User: Which surface of the target does the binder cover? The target is a bacterial Panacea domain-containing protein, and the binder a 94-residue minibinder.

Target: MTSIFDVAAYVLDKLGVMTTMKLEKLCYYSQAWSLVWDERRLFPERFEAWANGPVCPDLYHAHKGMFKITRGDIHGDPSNIDEDGTSTIRCPKR

Starting binder: MLKKILEDKDGMFLFFLLMPPLPKGKEITLEEAIKTAKENGFEFSEESIKKKLKLAQKYRSKFDYSNVNDPEVMKKNAKVALEVGEKFEKLQKQ

Here is the predicted structure of the unmutated complex.
């Protein structure tokens, strides 16, 4: 359903250009907080324990060789993430 | 939720300092913490970075590096980062 690329796109939309390692850490942090608050994963992709912290291989391949990354450098649909940062399940207002 | 955690720069930076596993008896130097802040776009004074690093080191033993994909590990580590960020915020009000 939601992928790590949707989360990465959301993060880049909110924060702008950042280092590729910051993006990796923010995606991991987002998943951790989804587990804390919603008791569910935000995305299914898994991480590996690298020397500088967790890295998602799928996301790494999208930024491999880059120091900085911006929204235009990766695919992903941030509309799969709502304004509160959950999957596209919208809270009804009525 | 992601919107809120992306706004918490203190907690985010502290989590970034804690994420890398270190060999026993090793610690992040101030120089390394300053580089982490600069490279990841955190706009903290050197004095603020010193305080954050000192606080992060006190909480490093609470971080669990055994399995980066275990939901319980991820939740534990996120709660540690939140707790540390809250303590740092209180110190800044003084």
């Amino acid at each position: 359903m939601t992928s790590i690329f949707d989360v990465a796109a959301y993060v880049l939309d909110k924060l702008g250009v950042m280092t590729t390692m910051k993006l990796e850490k923010l995606c991991y942090y987002s998943q951790a907080w989804s587990l804390v608050w919603d008791e569910r994963r935000l995305f299914p992709e898994r991480f590996e324990a690298w020397a500088n912290g967790p890295v998602c291989p799928d996301l790494y391949h999208a930024h491999k060789g880059m120091f900085k990354i911006t929204r235009g450098d990766i695919h992903g649909d941030p509309s799969n993430i709502d304004e509160d940062g959950t999957s596209t399940i919208r809270c009804p207002k009525r | 939720m992601l919107k809120k955690i992306l706004e918490d720069k203190d907690g985010m930076f502290l989590f970034f300092l804690l994420m890398p596993p270190l060999p026993k008896g090793k610690e992040i130097t101030l120089e390394e913490a300053i580089k982490t802040a600069k490279e990841n776009g955190f706009e903290f004074s050197e004095e603020s970075i010193k305080k954050k690093l000192k606080l992060a080191q006190k909480y490093r033993s609470k971080f669990d590096y055994s399995n980066v994909n275990d939901p319980e590990v991820m939740k534990k580590n996120a709660k540690v980062a939140l707790e540390v960020g809250e303590k740092f915020e209180k110190l800044q009000k003084q």

Advisor: It covers a helical face around the target's Y10, K25, Y28, Y29 and W33, plus loops carrying R41, R46 and F47. All structures and binding outcomes here are computed predictions, not measurements.

User: I'll name changes in the binder and their contacts on the target, comparing each candidate with the best design so far. Do F16→E, N69→Y and K75→M hurt binding? F16 lies against K22, K25 and L26, N69 against R46 and F47, and K75 pairs with E39.

Advisor: Yes, predicted binding suffers greatly. E16 pairs with the target's K25, but Y69 touches only A49, and M75 cannot form a salt bridge. Leaving the arginine-bearing loop may be costly.

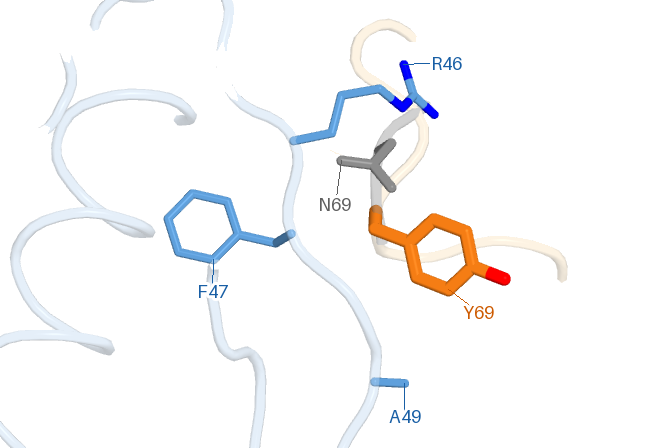
N69→Y near the target's R46, F47 and A49, with the old side chain gray, the new orange and the target blue. Only one of the repeated predictions is pictured each time, with dashes for its possible hydrogen bonds; some don't hold up in repeat predictions, and the text doesn't count them.

User: What is your estimate for I5→V, F16→V and M19→R? I5 touches Y29 and W33, F16 the K22 patch, and M19 K25, Y28 and P54.

Advisor: Binding weakens, by this estimate. Both valines lose packing, and R19 sits near the target's K25, where like charges probably repel.

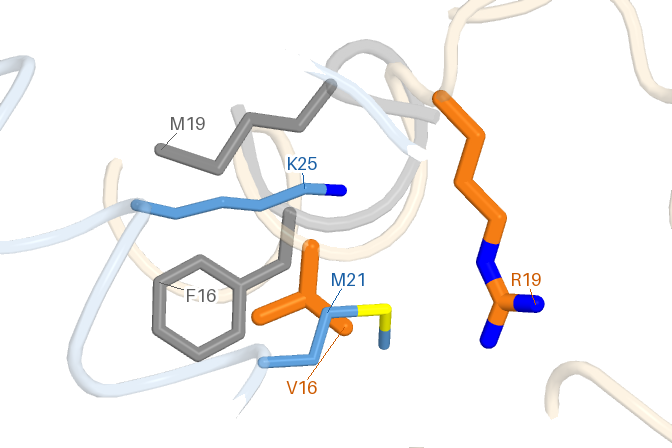
M19→R and F16→V near the target's M21 and K25, with the old binder overlaid on the new pose.

User: How do L2→V, F16→L and A81→L affect the bound state? L2 contacts Y10, S30 and G85, F16 reaches L26, and A81 grazes Y29.

Advisor: The modelled bound state is destabilised. V2 touches the target's Y10 and I81, and L81 rests on Y29, but L16 misses L26. Leucine may cover that patch less well than a ring.

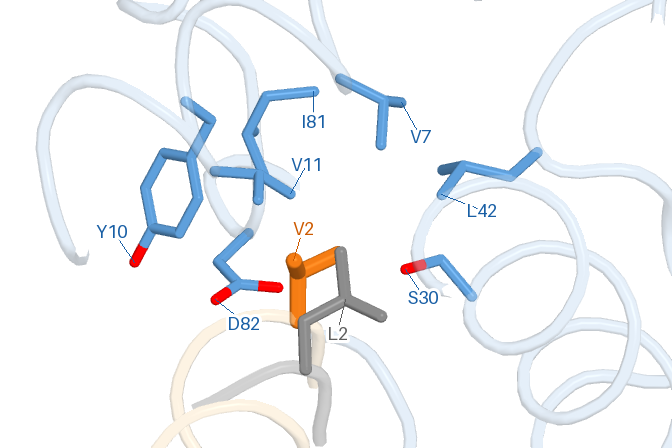
L2→V near the target's V7, Y10 and I81.

User: Tell me whether P20→S, P71→D and K75→V gain or lose affinity. P20 touches N52, P71 touches L35, and K75 pairs with E39.

Advisor: Neither; predicted affinity is about the same, so the starting design stays. S20 hydrogen-bonds to the target's K25 and D71 pairs with R41, perhaps offsetting the salt bridge that V75 gives up.

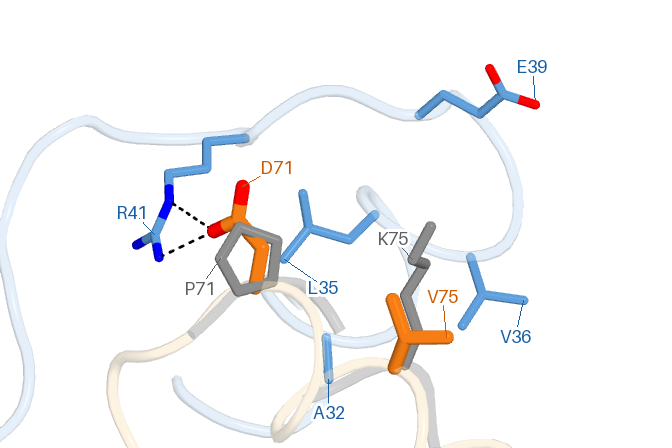
K75→V and P71→D near the target's L35, V36, E39 and R41.

User: Do L2→I, F15→N and M74→K hurt? L2 lies by Y10, F15 on Y28 and Y29, and M74 among Y28, Q31, A32 and L35.

Advisor: Yes, severely in the prediction, which finds no reliable bound arrangement. There are no new contacts to interpret, though an amide and a charge plausibly suit those largely nonpolar sites poorly.

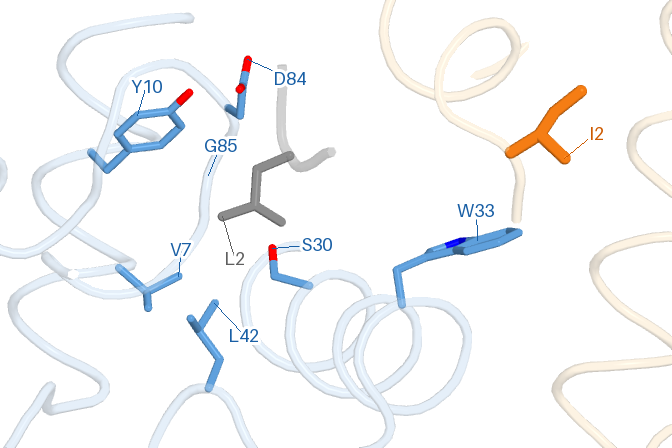
L2→I near the target's Y10, S30 and W33, overlaid on the earlier design's pose.

User: Would L6→Y, P21→W and V68→K strengthen, weaken or preserve binding? L6 contacts Y10, V11, K14 and L26, P21 skims W50 and A51, and V68 sits among Y28, F47, E48, A49 and P54.

Advisor: Weaken it, by this estimate. The binder shifts, with Y6 hydrogen-bonding to the target's S30 and W21 reaching P54. K68 keeps only a backbone hydrogen bond to Y28, suggesting that valine's packing matters.

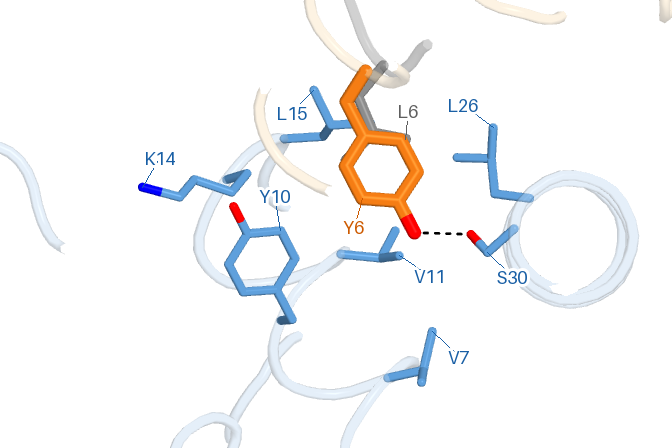
L6→Y near the target's Y10, V11, K14 and S30.

User: How would you characterise the impact of M1→I, F15→M and K75→R? M1 touches W33, S34 and W37, F15 both Y28 and Y29, and K75 L35, V36 and E39.

Advisor: The computed bound state is less stable. I1 keeps its packing, but M15 loses the target's Y28, and R75 trades E39 for L35's backbone. Either loss could contribute.

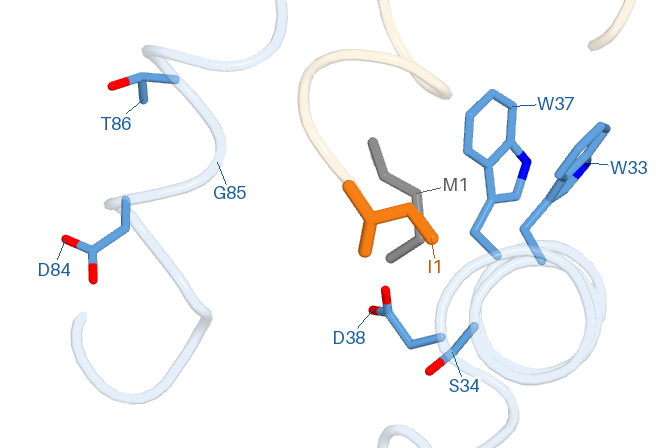
M1→I near the target's W33, S34 and W37.

User: Does affinity rise or fall with M1→F, L2→Q and P20→E? M1 and L2 pack around W33 and Y10 respectively and bond to D84's backbone, while P20 touches N52.

Advisor: Predicted affinity falls. E20 pairs with the target's K25, but F1 only brushes R94 and Q2 has no lasting contact. The new charge pair apparently cannot make up for the rest.

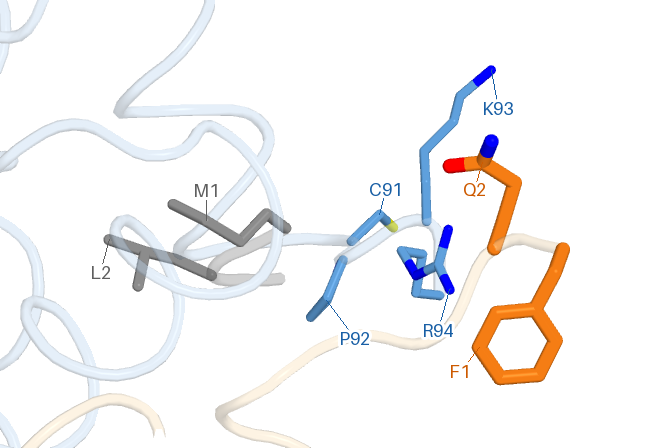
M1→F and L2→Q near the target's C91 to R94, with the old binder overlaid on the new pose.

User: Do I5→V, L6→Q and A78→R hurt binding? I5 rests on Y29 and W33, L6 around Y10 and V11, and A78 on A32 and W33.

Advisor: Yes, predicted binding is far poorer, and no dependable pose emerges. Glutamine may be too polar for its site and arginine too large, but no contacts confirm this.

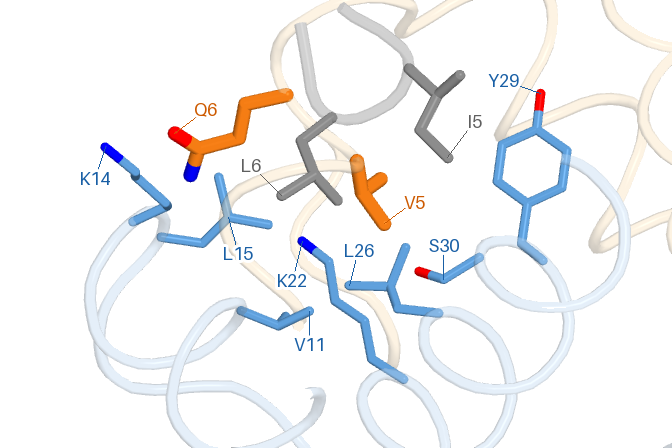
L6→Q and I5→V near the target's V11, L26 and Y29, overlaid on the earlier design's pose.

User: What is your estimate for L2→V, E39→D and L82→W? L2 contacts Y10, S30 and G85, the binder's E39 grazes T19 and K68, and L82 touches W33.

Advisor: Binding is roughly preserved, by this estimate, and the starting design remains. V2 touches the target's Y10 and I81, D39 stays peripheral, and W82 adds P92 and R94. Valine seems tolerable here, so the earlier L2→V candidate may have suffered from its other changes.

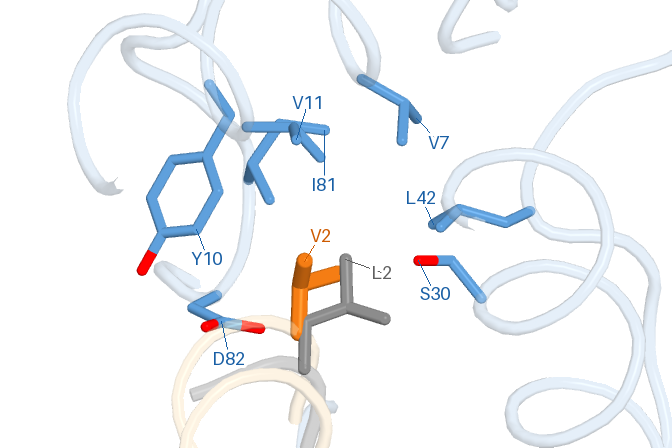
L2→V near the target's Y10, I81 and D82.

User: How do S66→E, N69→D and N77→H affect the bound state? S66 and N77 have no stable contacts, while N69 packs against R46 and F47 and hydrogen-bonds to R41 and F47.

Advisor: The modelled bound state is stabilised, and all three carry forward in the new best design so far. D69 keeps asparagine's contacts and adds salt bridges to the target's R41 and R46. H77 hydrogen-bonds to Y28, while E66 only skims A49. Charge matching probably helps, though no change is tested alone.

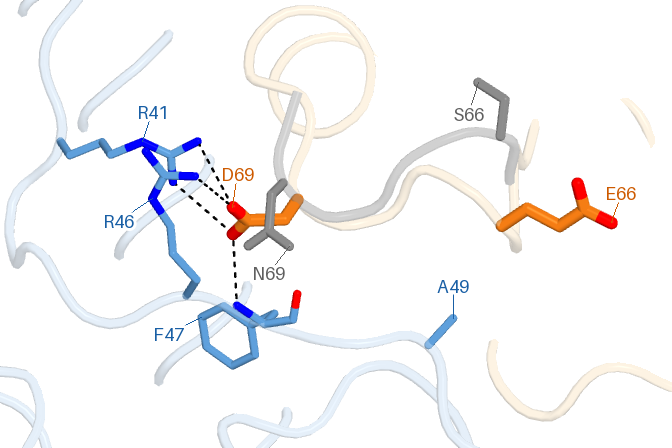
N69→D and S66→E near the target's R41, R46, F47 and A49.

User: Tell me whether M12→Q, Y65→K and A81→N gain or lose affinity. In this design M12 touches K25, L26 and Y29, Y65 grazes A49, and A81 rests on Y29.

Advisor: The candidate gains predicted affinity and becomes the best design so far, keeping all three. N81 adds a hydrogen bond to the target's Y29, a plausible contributor. Q12 touches only L26 and K65 hardly meets the target, so their contacts explain little.

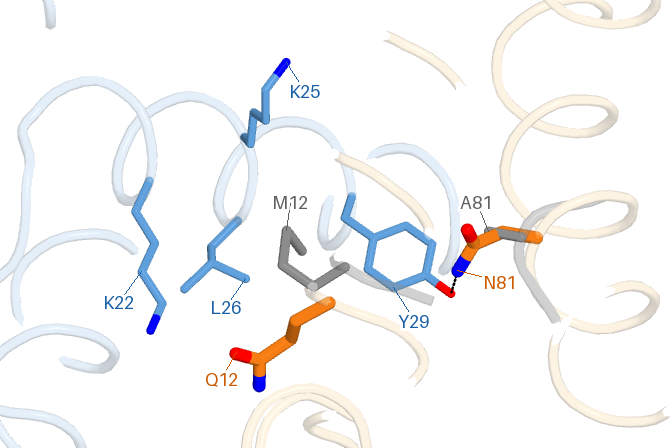
M12→Q and A81→N near the target's K25, L26 and Y29.

User: Do L2→I, K3→E and M74→V hurt? L2 now contacts V7, Y10, L42, I81 and E83, K3 skims Y10, and M74 spans Y28, Q31, A32 and L35.

Advisor: Yes, predicted binding drops sharply. E3 hydrogen-bonds to the target's Y10, but I2 keeps only V7 and Y10, and V74 loses Q31. Valine may be too short, although both candidates altering M74 also carry L2→I, leaving the blame unresolved.

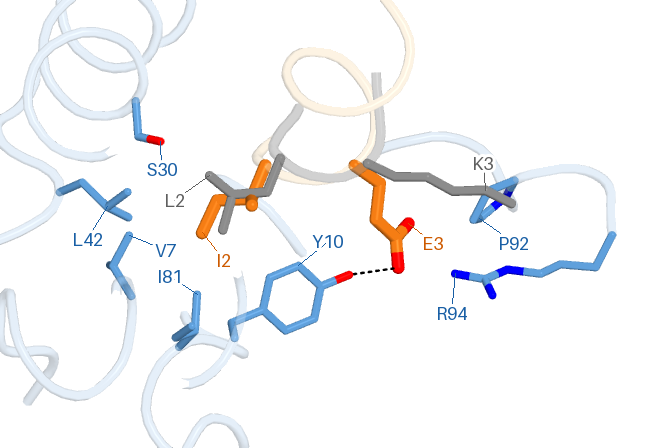
L2→I and K3→E near the target's V7, Y10 and I81.

User: Would L6→A, D69→E and K79→A strengthen, weaken or preserve binding? L6 contacts Y10, V11, K14 and L15, D69 pairs with R41 and R46, and K79 touches V36.

Advisor: Weaken it, by this estimate. E69 keeps both salt bridges, whereas A6 retains only the target's K14 and A79 loses contact. Lost packing is the likelier cause.

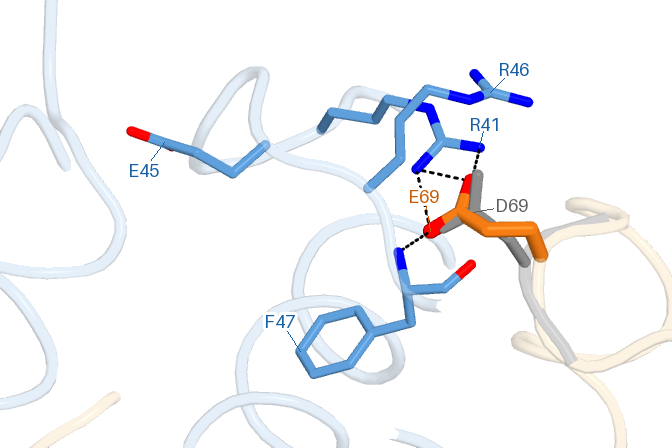
D69→E near the target's R41, R46 and F47.

User: What is the impact of I5→V, D69→V and N81→W? I5 touches Y29, S30 and W33, D69 the two arginines, and N81 hydrogen-bonds to Y29.

Advisor: The computed bound state is strongly destabilised. V5 keeps only the target's Y29, and V69 touches F47 and E48 without salt bridges. W81 spreads across Y28, Y29, A32 and W33 but loses the hydrogen bond. Extra bulk apparently fails to replace the lost interactions.

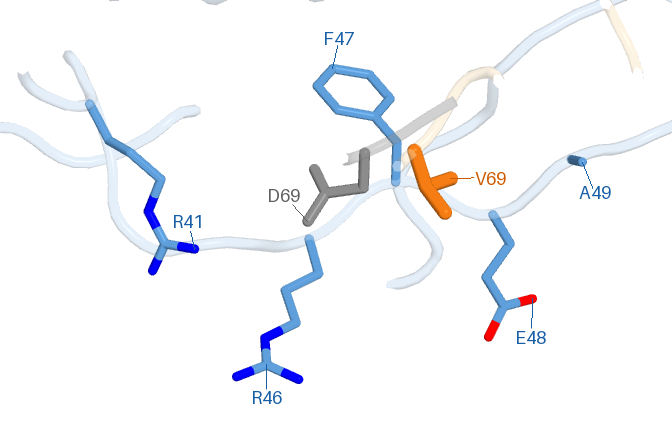
D69→V near the target's R41, R46, F47 and E48.

User: Does affinity rise or fall with L2→G, E39→D and E66→D? L2 sits against V7, Y10 and their neighbours, while the binder's E39 grazes T19 and K68, and E66 skims A49.

Advisor: Neither; predicted affinity is essentially unchanged, and the changes are not kept. G2 makes only glancing contacts, and the binder's M1 leaves the target's W33 and W37. New contacts may compensate: D39, K4 and L6 reach the target's F67, C91 and I89 respectively.

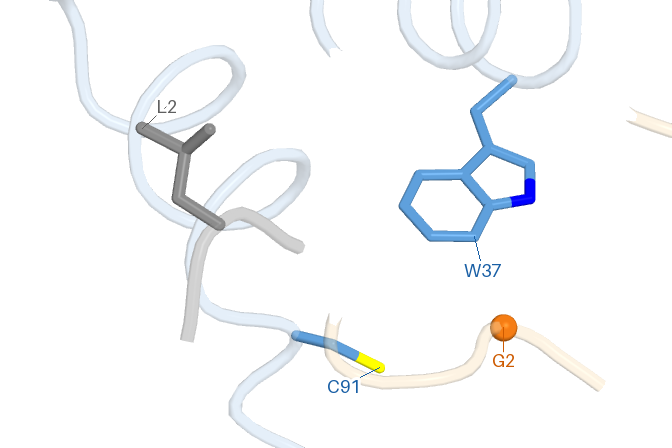
L2→G near the target's W37 and C91, with the old binder overlaid on the new pose.

User: Which design is best overall, and what does this target want?

Advisor: The best carries M12→Q, Y65→K, S66→E, N69→D, N77→H and A81→N, and is predicted to bind far better than the start, with a confidently modelled interface.

Final binder: MLKKILEDKDGQFLFFLLMPPLPKGKEITLEEAIKTAKENGFEFSEESIKKKLKLAQKYRSKFDKENVDDPEVMKKHAKVNLEVGEKFEKLQKQ

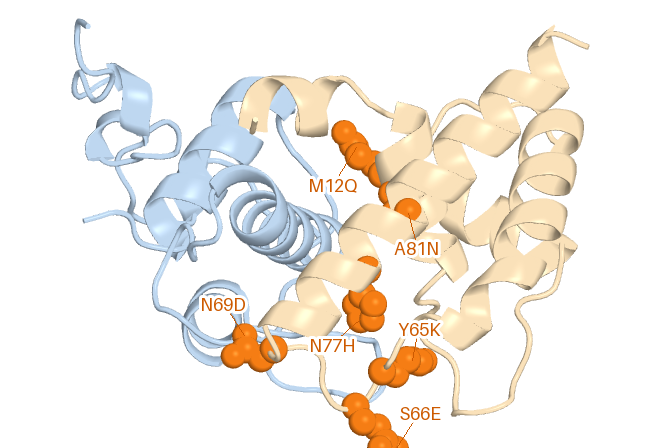
The final complex, with the target pale blue, the binder pale orange and side chains differing from the start as orange spheres.

Because the changes come in groups, each position's preference is an inference. The predictions favor keeping a nonpolar core on the binder: I5 and L6 against the target's W33 and Y10, aromatic F15 and F16 around its K25 and Y29, V68 by its F47, and long M74 and small A78 over its A32.

Around that core, they favor an acidic residue at binder position 69, facing the target's R41 and R46, and hydrogen-bonding side chains such as H77 and N81 for its Y28 and Y29. Binder positions 2 and 39 appear more forgiving. They disfavor shrinking the core residues or making them polar, placing arginine at position 19 beside the target's K25, and putting tyrosine or valine at position 69.